Our target is the molybdopterin synthase catalytic subunit from Planctomycetota: MSAAFSPVLLHEGPLPNDGPAFATGCGAVLTFEGVVRPSEPDGEAVRPLAALRYEAYEPMTTRELDRLRAACAAEFGATLAVEHSVGVVPVGACSFRLRVATPHRAAALACCGAFVDRMKRDVPLWKVPVWA

We start from this antibody Fv, numbered sequentially along each chain: VH: QVQLVQSGAEVKKPGASVKVSCKASGYTFTDYWMNWVRQAPGQGLEWMGEIYPAAGLTYYDEKFQGRVTMTRDTSISTAYMELSRLRSDDTAVYYCARTYGGGDKSFAYWGQGTTVTVSS VL: DIQMTQSPSFLSASVGDRVTITCRASQSVIMFLAWYQQKPEKAPKRLIYKASSLASGVPSRFSGSGSGTEFTLTISSLQPEDFATYYCQQFLPESYTFGQGTKLEIK

Modelled complex:
């Protein structure tokens, strides 16, 4: 009860394997996870990573994530839970989790795509490579 | 290129309503918040509110809550701002403005403005 | 609401002068501040975003600095076309507030 469900949660370091409970009563629930890849572009070359460091600017980052969540909820008739790492996330660890609940799968898939694209475009949450 | 084209000047009597339109082109209309800002003669800029066109979700400044309604028609990429129960101090130029994007909410693109005059 | 206070309200200067306008926020806006130029009967034009980033097409004599609650717009060598009113604006959700403006007159 005191750690009440938050539709937007920032977590220092890698996301845990289990997130907050997400009970909706909906017929479709989609989970999308972002995992740190073993390499990133560095100019024209691709370099091995040890980690990504995510930089947030509070309270702006949380507010913008929540505004985007609310907009997608309204547009798609969805319930969303958003979790994102801040700080250092090693290769292979989860840095982002989006859960989307809707009555039917088509809306959940469309909502997930829209949320991820808009978040990358509009939310002040940047990644800095930590090279191997 | 991004363009915001607003409807023409309006003259209204006190107590009436006005509805200003803003037609967008050169970008995906549903992807960006649209904002409304007004400027009374000789005065500064005043934010009125915003709408997210994909969902019709709105947030209004407290000063205008209860008198302003922001809507849109996504089929013609057009946003609307309606202000009701007009009074003489609502005389102003009304602008629509779109955010820049990329984590920046400054207003990079502005309509040409619509003059609304409220007089008896 | 976050109050934005500009100083000075009016400024008179000569071509070639260095001009400084300040903007103070009632609470921290981090770097989420923009500067606009507005000429008579025209829409505002964005000059600076994220406190210090120069907008495309804006002359390099314009620069912005500051963070938190104190911000400065500088024109390094004033030109005749810089006659305008200048506004700062904070853009933290849920309310986007403008400073009251600084009218710059060129002698």
């Amino acid at each position: 009860m005191s750690a009440a469900f938050s539709p937007v949660l920032l977590h220092e370091g890698p996301l845990p394997n289990d997130g907050p409970a997400f009970a909706t009563g909906c017929g479709a629930v989609l989970t999308f996870e972002g995992v740190v890849r073993p390499s990133e572009p560095d100019g024209e070359a691709v370099r091995p990573l040890a980690a990504l460091r995510y930089e947030a600017y509070e309270p702006m980052t949380t507010r913008e994530l929540d505004r985007l969540r609310a907009a997608c909820a309204a547009e798609f008739g969805a319930t969303l839970a958003v979790e994102h790492s801040v700080g250092v996330v090693p290769v292979g660890a989860c840095s982002f989790r989006l859960r989307v609940a809707t009555p039917h799968r088509a809306a959940a898939l469309a909502c997930c795509g829209a949320f991820v694209d808009r978040m990358k475009r509009d939310v002040p949450l940047w990644k800095v490579p930590v090279w191997a | 290129q991004v363009q915001l084209v607003q409807s023409g000047a309006e003259v209204k009597k006190p107590g009436a309503s006005v509805k200003v339109s803003c037609k967008a082109s050169g970008y995906t209309f549903t992807d960006y918040w649209m904002n409304w800002v007004r400027q009374a003669p000789g005065q500064g800029l005043e934010w009125m509110g915003e709408i997210y066109p994909a969902a019709g979700l709105t947030y209004y400044d407290e000063k205008f809550q209860g008198r302003v309604t922001m809507t849109r028609d996504t089929s013609i990429s057009t946003a609307y701002m309606e202000l009701s129960r007009l009074r003489s101090d609502d005389t102003a130029v009304y602008y629509c403005a779109r955010t820049y994007g990329g984590g920046d909410k400054s207003f990079a693109y502005w309509g040409q403005g619509t003059t609304v005059t409220v007089s008896s | 609401d976050i109050q934005m206070t500009q100083s000075p309200s009016f400024l008179s200067a000569s071509v070639g002068d260095r001009v400084t306008i300040t903007c103070r926020a009632s609470q921290s806006v981090i770097m989420f501040l923009a500067w606009y130029q507005q000429k008579p009967e025209k829409a505002p034009k964005r000059l600076i975003y994220k406190a210090s980033s120069l907008a495309s097409g804006v002359p390099s004599r314009f620069s912005g600095s500051g963070s938190g609650t104190e911000f400065t717009l500088t024109i390094s060598s004033l030109q005749p076309e810089d006659f305008a009113t200048y506004y700062c604006q904070q853009f933290l959700p849920e309310s986007y507030t403008f400073g009251q403006g600084t009218k710059l007159e060129i002698k």

Every structure and binding outcome I describe is a computed prediction, with no experiment behind it.

Here's my read on VH Glu50→Tyr/VL Phe91→Arg: a large predicted loss in affinity. At the start, VH Glu50 forms a salt bridge with target Arg67, and VL Phe91 grazes target Met60. The mutant cannot be placed reliably. Removing an acid and adding a positive charge may both be unwelcome near that arginine, but I can't separate them.

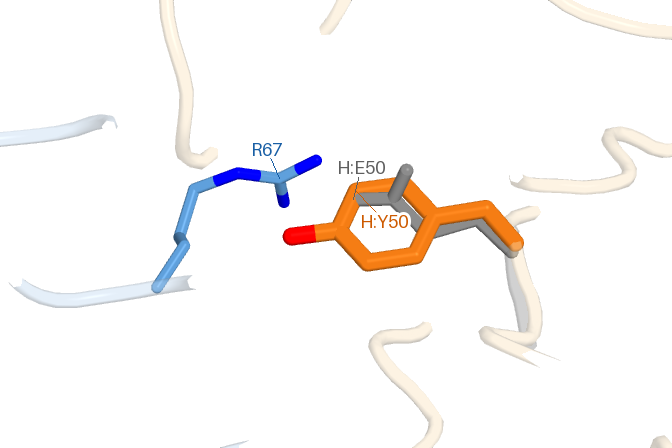
VH Glu50→Tyr is laid onto the starting pose by target Arg67, with the old side chain gray, the new one orange and the target blue. Only one of the repeated predictions is pictured each time, with dashes for its possible hydrogen bonds; only those that persist from model to model count as bonds in the text.

Should VH Ala54→Trp be adopted, the target is expected to be held far more weakly. The alanine just brushes target Glu75 and Arg118, and with tryptophan no dependable binding arrangement emerges. I infer that the bulky ring lacks room.

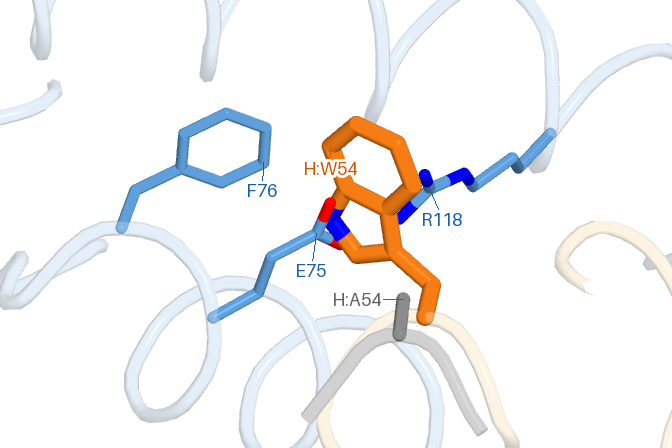
VH Ala54→Trp is overlaid on the starting pose beside target Glu75, Phe76 and Arg118.

VL Met31→Tyr/Pro93→Gln yields a binder predicted to grip far less firmly than the baseline, still our starting design. VL Met31 rests against target Tyr57 and Trp126. VL Pro93 contacts target Met60, Arg63 and Arg67, with a backbone hydrogen bond to Arg63. The mutant's position is uncertain, and either substitution could be responsible.

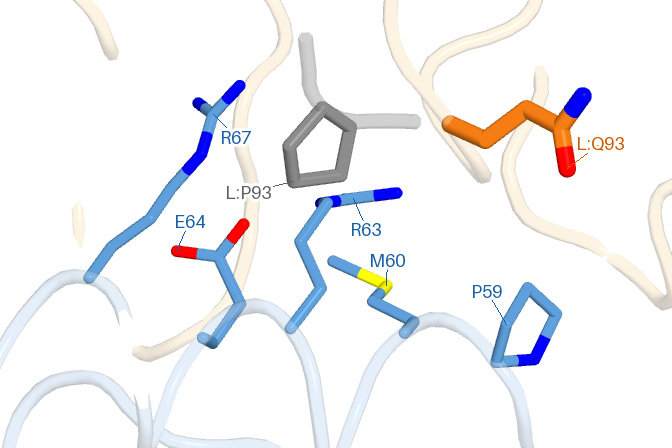
VL Pro93→Gln appears with target Met60, Arg63 and Arg67.

Carrying VL Ile30→Glu, the binder is predicted to bind better than the baseline. This CDR-L1 position gives up packing against target Tyr57 and only skims Glu58, which hardly explains a gain. Elsewhere, though, VL Phe91 settles against target Met60, and VL Glu94 gains packing and a salt bridge with target Arg67. That arginine loses its hydrogen bond to VL Tyr96 but no longer sits near the like charge of VH Lys105. The benefit may therefore be indirect. We carry VL Glu30 forward.

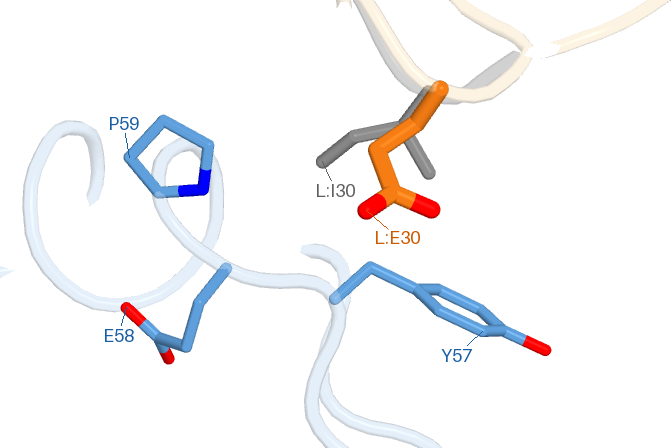
VL Ile30→Glu is shown beside target Tyr57, Glu58 and Pro59.

The computed affinity conferred by VL Met31→Tyr/Phe32→Leu falls far below that of the new baseline. Both original residues lean on target Tyr57, and VL Phe32 also meets target Met60. No trustworthy complex emerges. Tyrosine at VL 31 again accompanies a steep loss, but removing the neighbouring aromatic ring could matter as much.

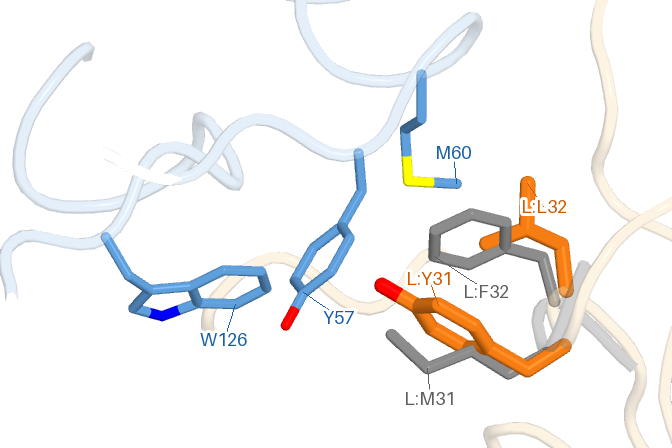
VL Met31→Tyr/Phe32→Leu is laid onto the baseline pose with target Tyr57, Met60 and Trp126.

My read on VH Gly103→Glu/VL Tyr96→Arg is a large drop in predicted affinity. In the baseline, VH Gly103 lightly touches target Asp122 and Pro124, and VL Tyr96 just reaches target Arg67. Each substitution could set like charges together, and losing glycine may restrict CDR-H3. Without a reliable mutant structure, these remain guesses.

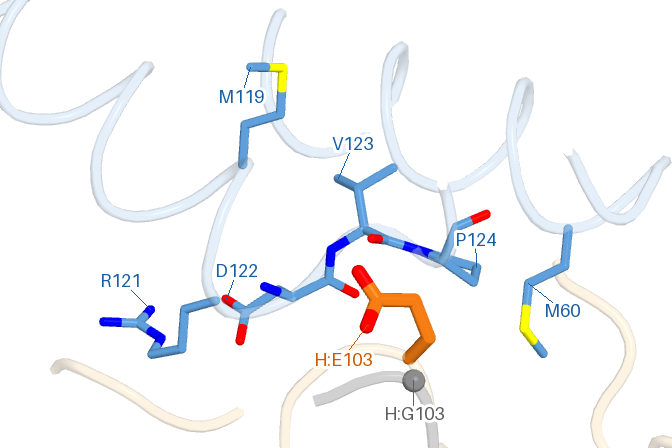
VH Gly103→Glu is overlaid on the baseline pose near target Arg121, Asp122 and Pro124.

Should we adopt VL Leu92→Phe/Pro93→Ser, the prediction is that the target will be held more tightly. In CDR-L3, Leu92 covers target Pro59 and Met60. Phenylalanine extends that coverage to Tyr57 and Glu58, and its backbone hydrogen-bonds to Arg63. Serine, meanwhile, gives up the proline's packing and its backbone bond to that same arginine.

Elsewhere, VH Gly102 gains a backbone bond with target Arg121 and VL Glu30 meets target Tyr57, while the VL Phe91 packing and VL Glu94 salt bridge disappear. I suspect the broad aromatic ring helps, though it isn't tested alone. Both substitutions join the baseline.

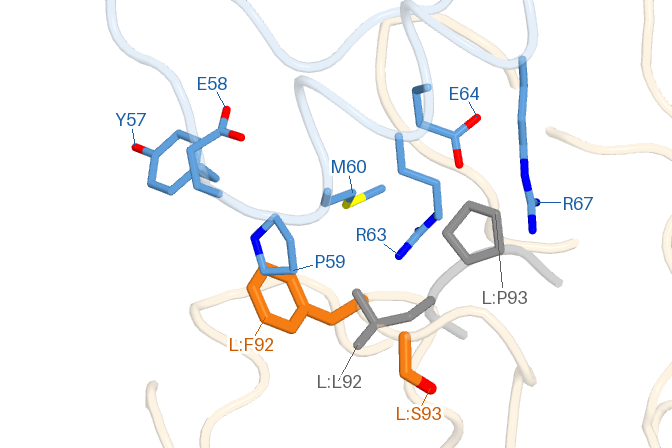
VL Leu92→Phe/Pro93→Ser is shown with target Tyr57, Glu58, Pro59, Met60 and Arg63.

VL Phe32→Ile/Phe91→Leu yields a binder whose modelled grip is less firm than the baseline's. Isoleucine keeps contact with target Tyr57, Met60 and Trp126 but loses Pro124, and VL 91 loses its backbone hydrogen bond to target Arg63. VH Asp31 trades a backbone bond to target Arg121 for a salt bridge with Arg118, and VH Gly103 gains a backbone bond with target Lys120. Apparently that doesn't compensate, perhaps because the smaller side chains fill the space less well.

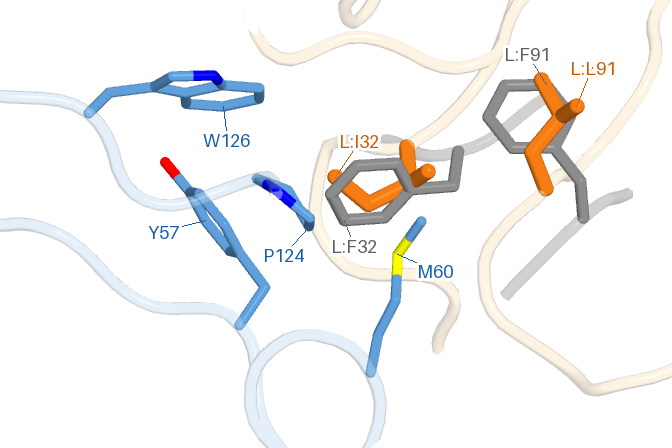
VL Phe32→Ile/Phe91→Leu appears with target Tyr57, Met60, Pro124 and Trp126.

Carrying VH Tyr100→Arg/Lys105→Tyr, the binder is expected to bind far worse than the baseline. VH Tyr100 has no consistent target contact, whereas VH Lys105 lies against target Met60 and Glu64, forming a salt bridge with the latter. The mutant has no convincing placement. The missing bridge is one suspect, and an altered CDR-H3 shape is another.

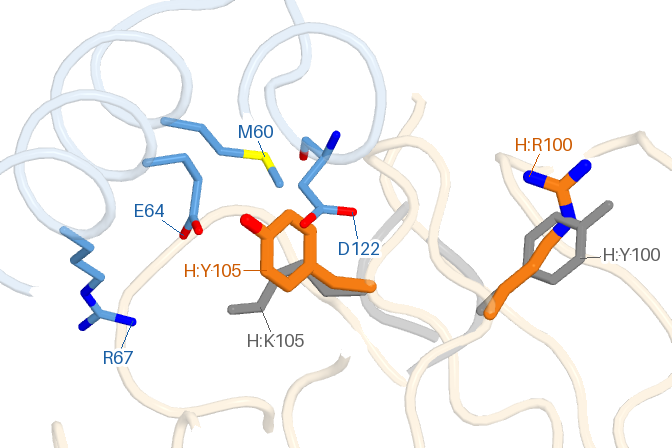
VH Tyr100→Arg/Lys105→Tyr is laid onto the baseline pose with target Met60, Glu64, Arg67 and Asp122.

The predicted affinity conferred by VH Glu50→Leu/VL Phe32→Val trails the baseline's by a wide margin. Leucine cannot form the salt bridge with target Arg67, and valine replaces a ring that spans target Tyr57, Met60, Pro124 and Trp126. Either could be costly, and the mutant complex is too uncertain to interpret.

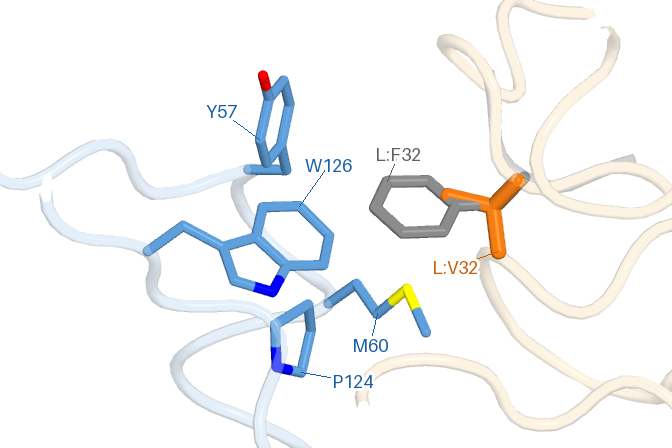
VL Phe32→Val is overlaid on the baseline pose among target Tyr57, Met60, Pro124 and Trp126.

Here's my read on VH Ala55→Tyr: a large loss in computed affinity. This CDR-H2 alanine sits against Ala71 on a target helix, and with tyrosine the antibody finds no reliable position. As at VH 54, I infer that space is too tight for a large ring.

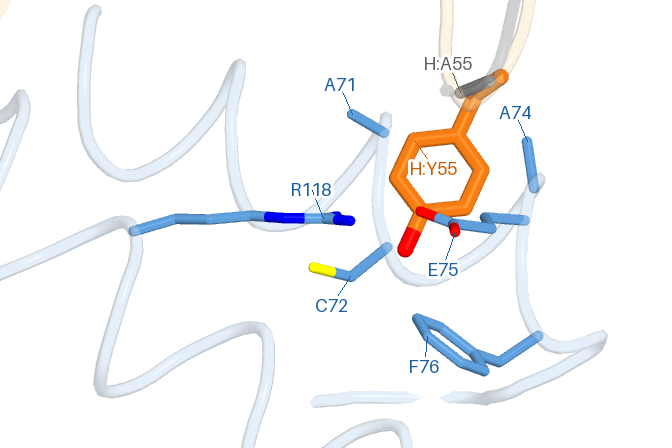
VH Ala55→Tyr is laid onto the baseline pose by target Ala71, Ala74 and Glu75.

Should VH Tyr52→Glu/VL Met31→Phe be adopted, the target is predicted to be held about equally tightly. The glutamate still contacts target Ala71 but loses the tyrosine's packing and hydrogen bond with Arg118. The phenylalanine, like methionine, meets target Tyr57 and Trp126, so a ring can fit at VL 31. Both substitutions may be neutral, or they may cancel. We keep the baseline.

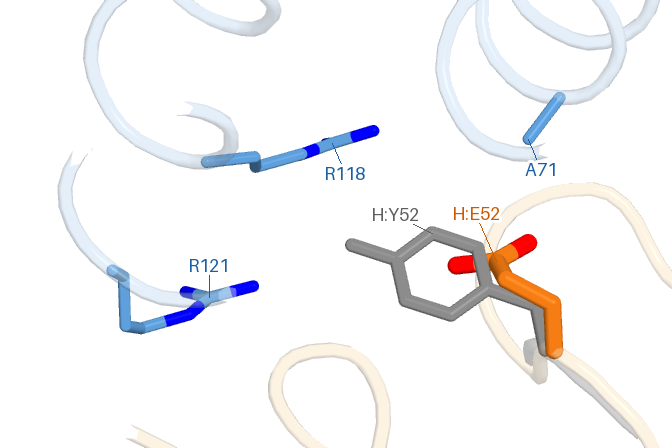
VH Tyr52→Glu is shown with target Ala71, Arg118 and Arg121.

VL Ser93→Tyr/Glu94→Ser yields a binder predicted to grip more firmly than the baseline. Where VL Ser93 only grazes target Arg63, tyrosine lies against target Pro59. VL 94 contacts target Arg63 both before and after. Aromatic rings often stack well on proline, which may explain the gain, though the credit belongs to the pair. We carry both forward.

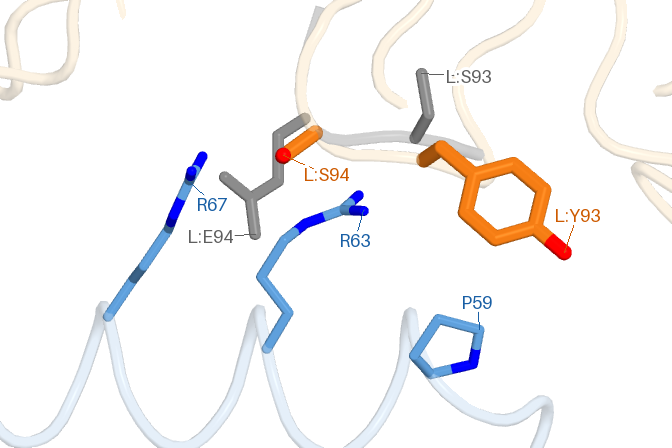
VL Ser93→Tyr/Glu94→Ser appears beside target Pro59, Arg63 and Arg67.

Carrying VH Asp31→Gln/Lys105→His, the binder is predicted to bind worse than that baseline. Glutamine retains the backbone hydrogen bond to target Arg121 but loses the packing and salt bridge. Histidine scarcely reaches target Glu64, so that bridge goes too. Removing the lysine's charge from beside target Arg67, and gaining a backbone bond between VH Gly103 and target Arg121, seem insufficient in return.

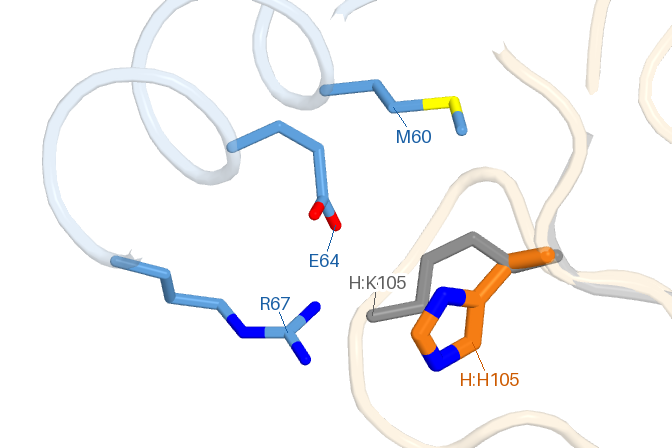
VH Lys105→His is shown with target Met60, Glu64 and Arg67.

The best design overall thus carries VL Ile30→Glu/Leu92→Phe/Pro93→Tyr/Glu94→Ser, with VH unchanged. Its interface is confidently modelled, and its predicted binding is far better than the start's.

Here is its sequence: VH: QVQLVQSGAEVKKPGASVKVSCKASGYTFTDYWMNWVRQAPGQGLEWMGEIYPAAGLTYYDEKFQGRVTMTRDTSISTAYMELSRLRSDDTAVYYCARTYGGGDKSFAYWGQGTTVTVSS VL: DIQMTQSPSFLSASVGDRVTITCRASQSVEMFLAWYQQKPEKAPKRLIYKASSLASGVPSRFSGSGSGTEFTLTISSLQPEDFATYYCQQFFYSSYTFGQGTKLEIK

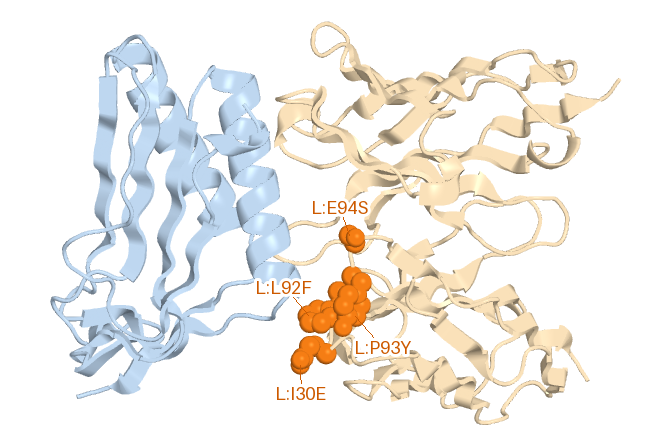
The whole final complex shows the target in pale blue, the binder in pale orange and the substituted side chains as orange spheres.

So what does this target want? The predictions favor broad hydrophobic coverage of its patch around Tyr57, Pro59, Met60 and Trp126, with aromatics at VL 32, 92 and 93 and methionine, or possibly phenylalanine, at VL 31. They prefer glutamate to isoleucine at VL 30, and the backbones of VL Phe91 and Phe92 engage target Arg63.

On VH, they favor complementary charges: Asp31 for target Arg121, Glu50 for target Arg67 and Lys105 for target Glu64. VH Trp33, Tyr52, Leu57 and Tyr59 provide packing along the target's helical surface. Small residues appear to suit the close approaches, with alanine at VH 54 and 55 and backbone-bonding glycine at VH 102 and 103.

The predictions argue most directly against bulky rings at VH 54 and 55. From paired substitutions only, they also discourage breaking those VH salt bridges, shrinking VL Phe32, or introducing tyrosine at VL 31, glutamate at VH 103 or arginine at VL 91 or 96.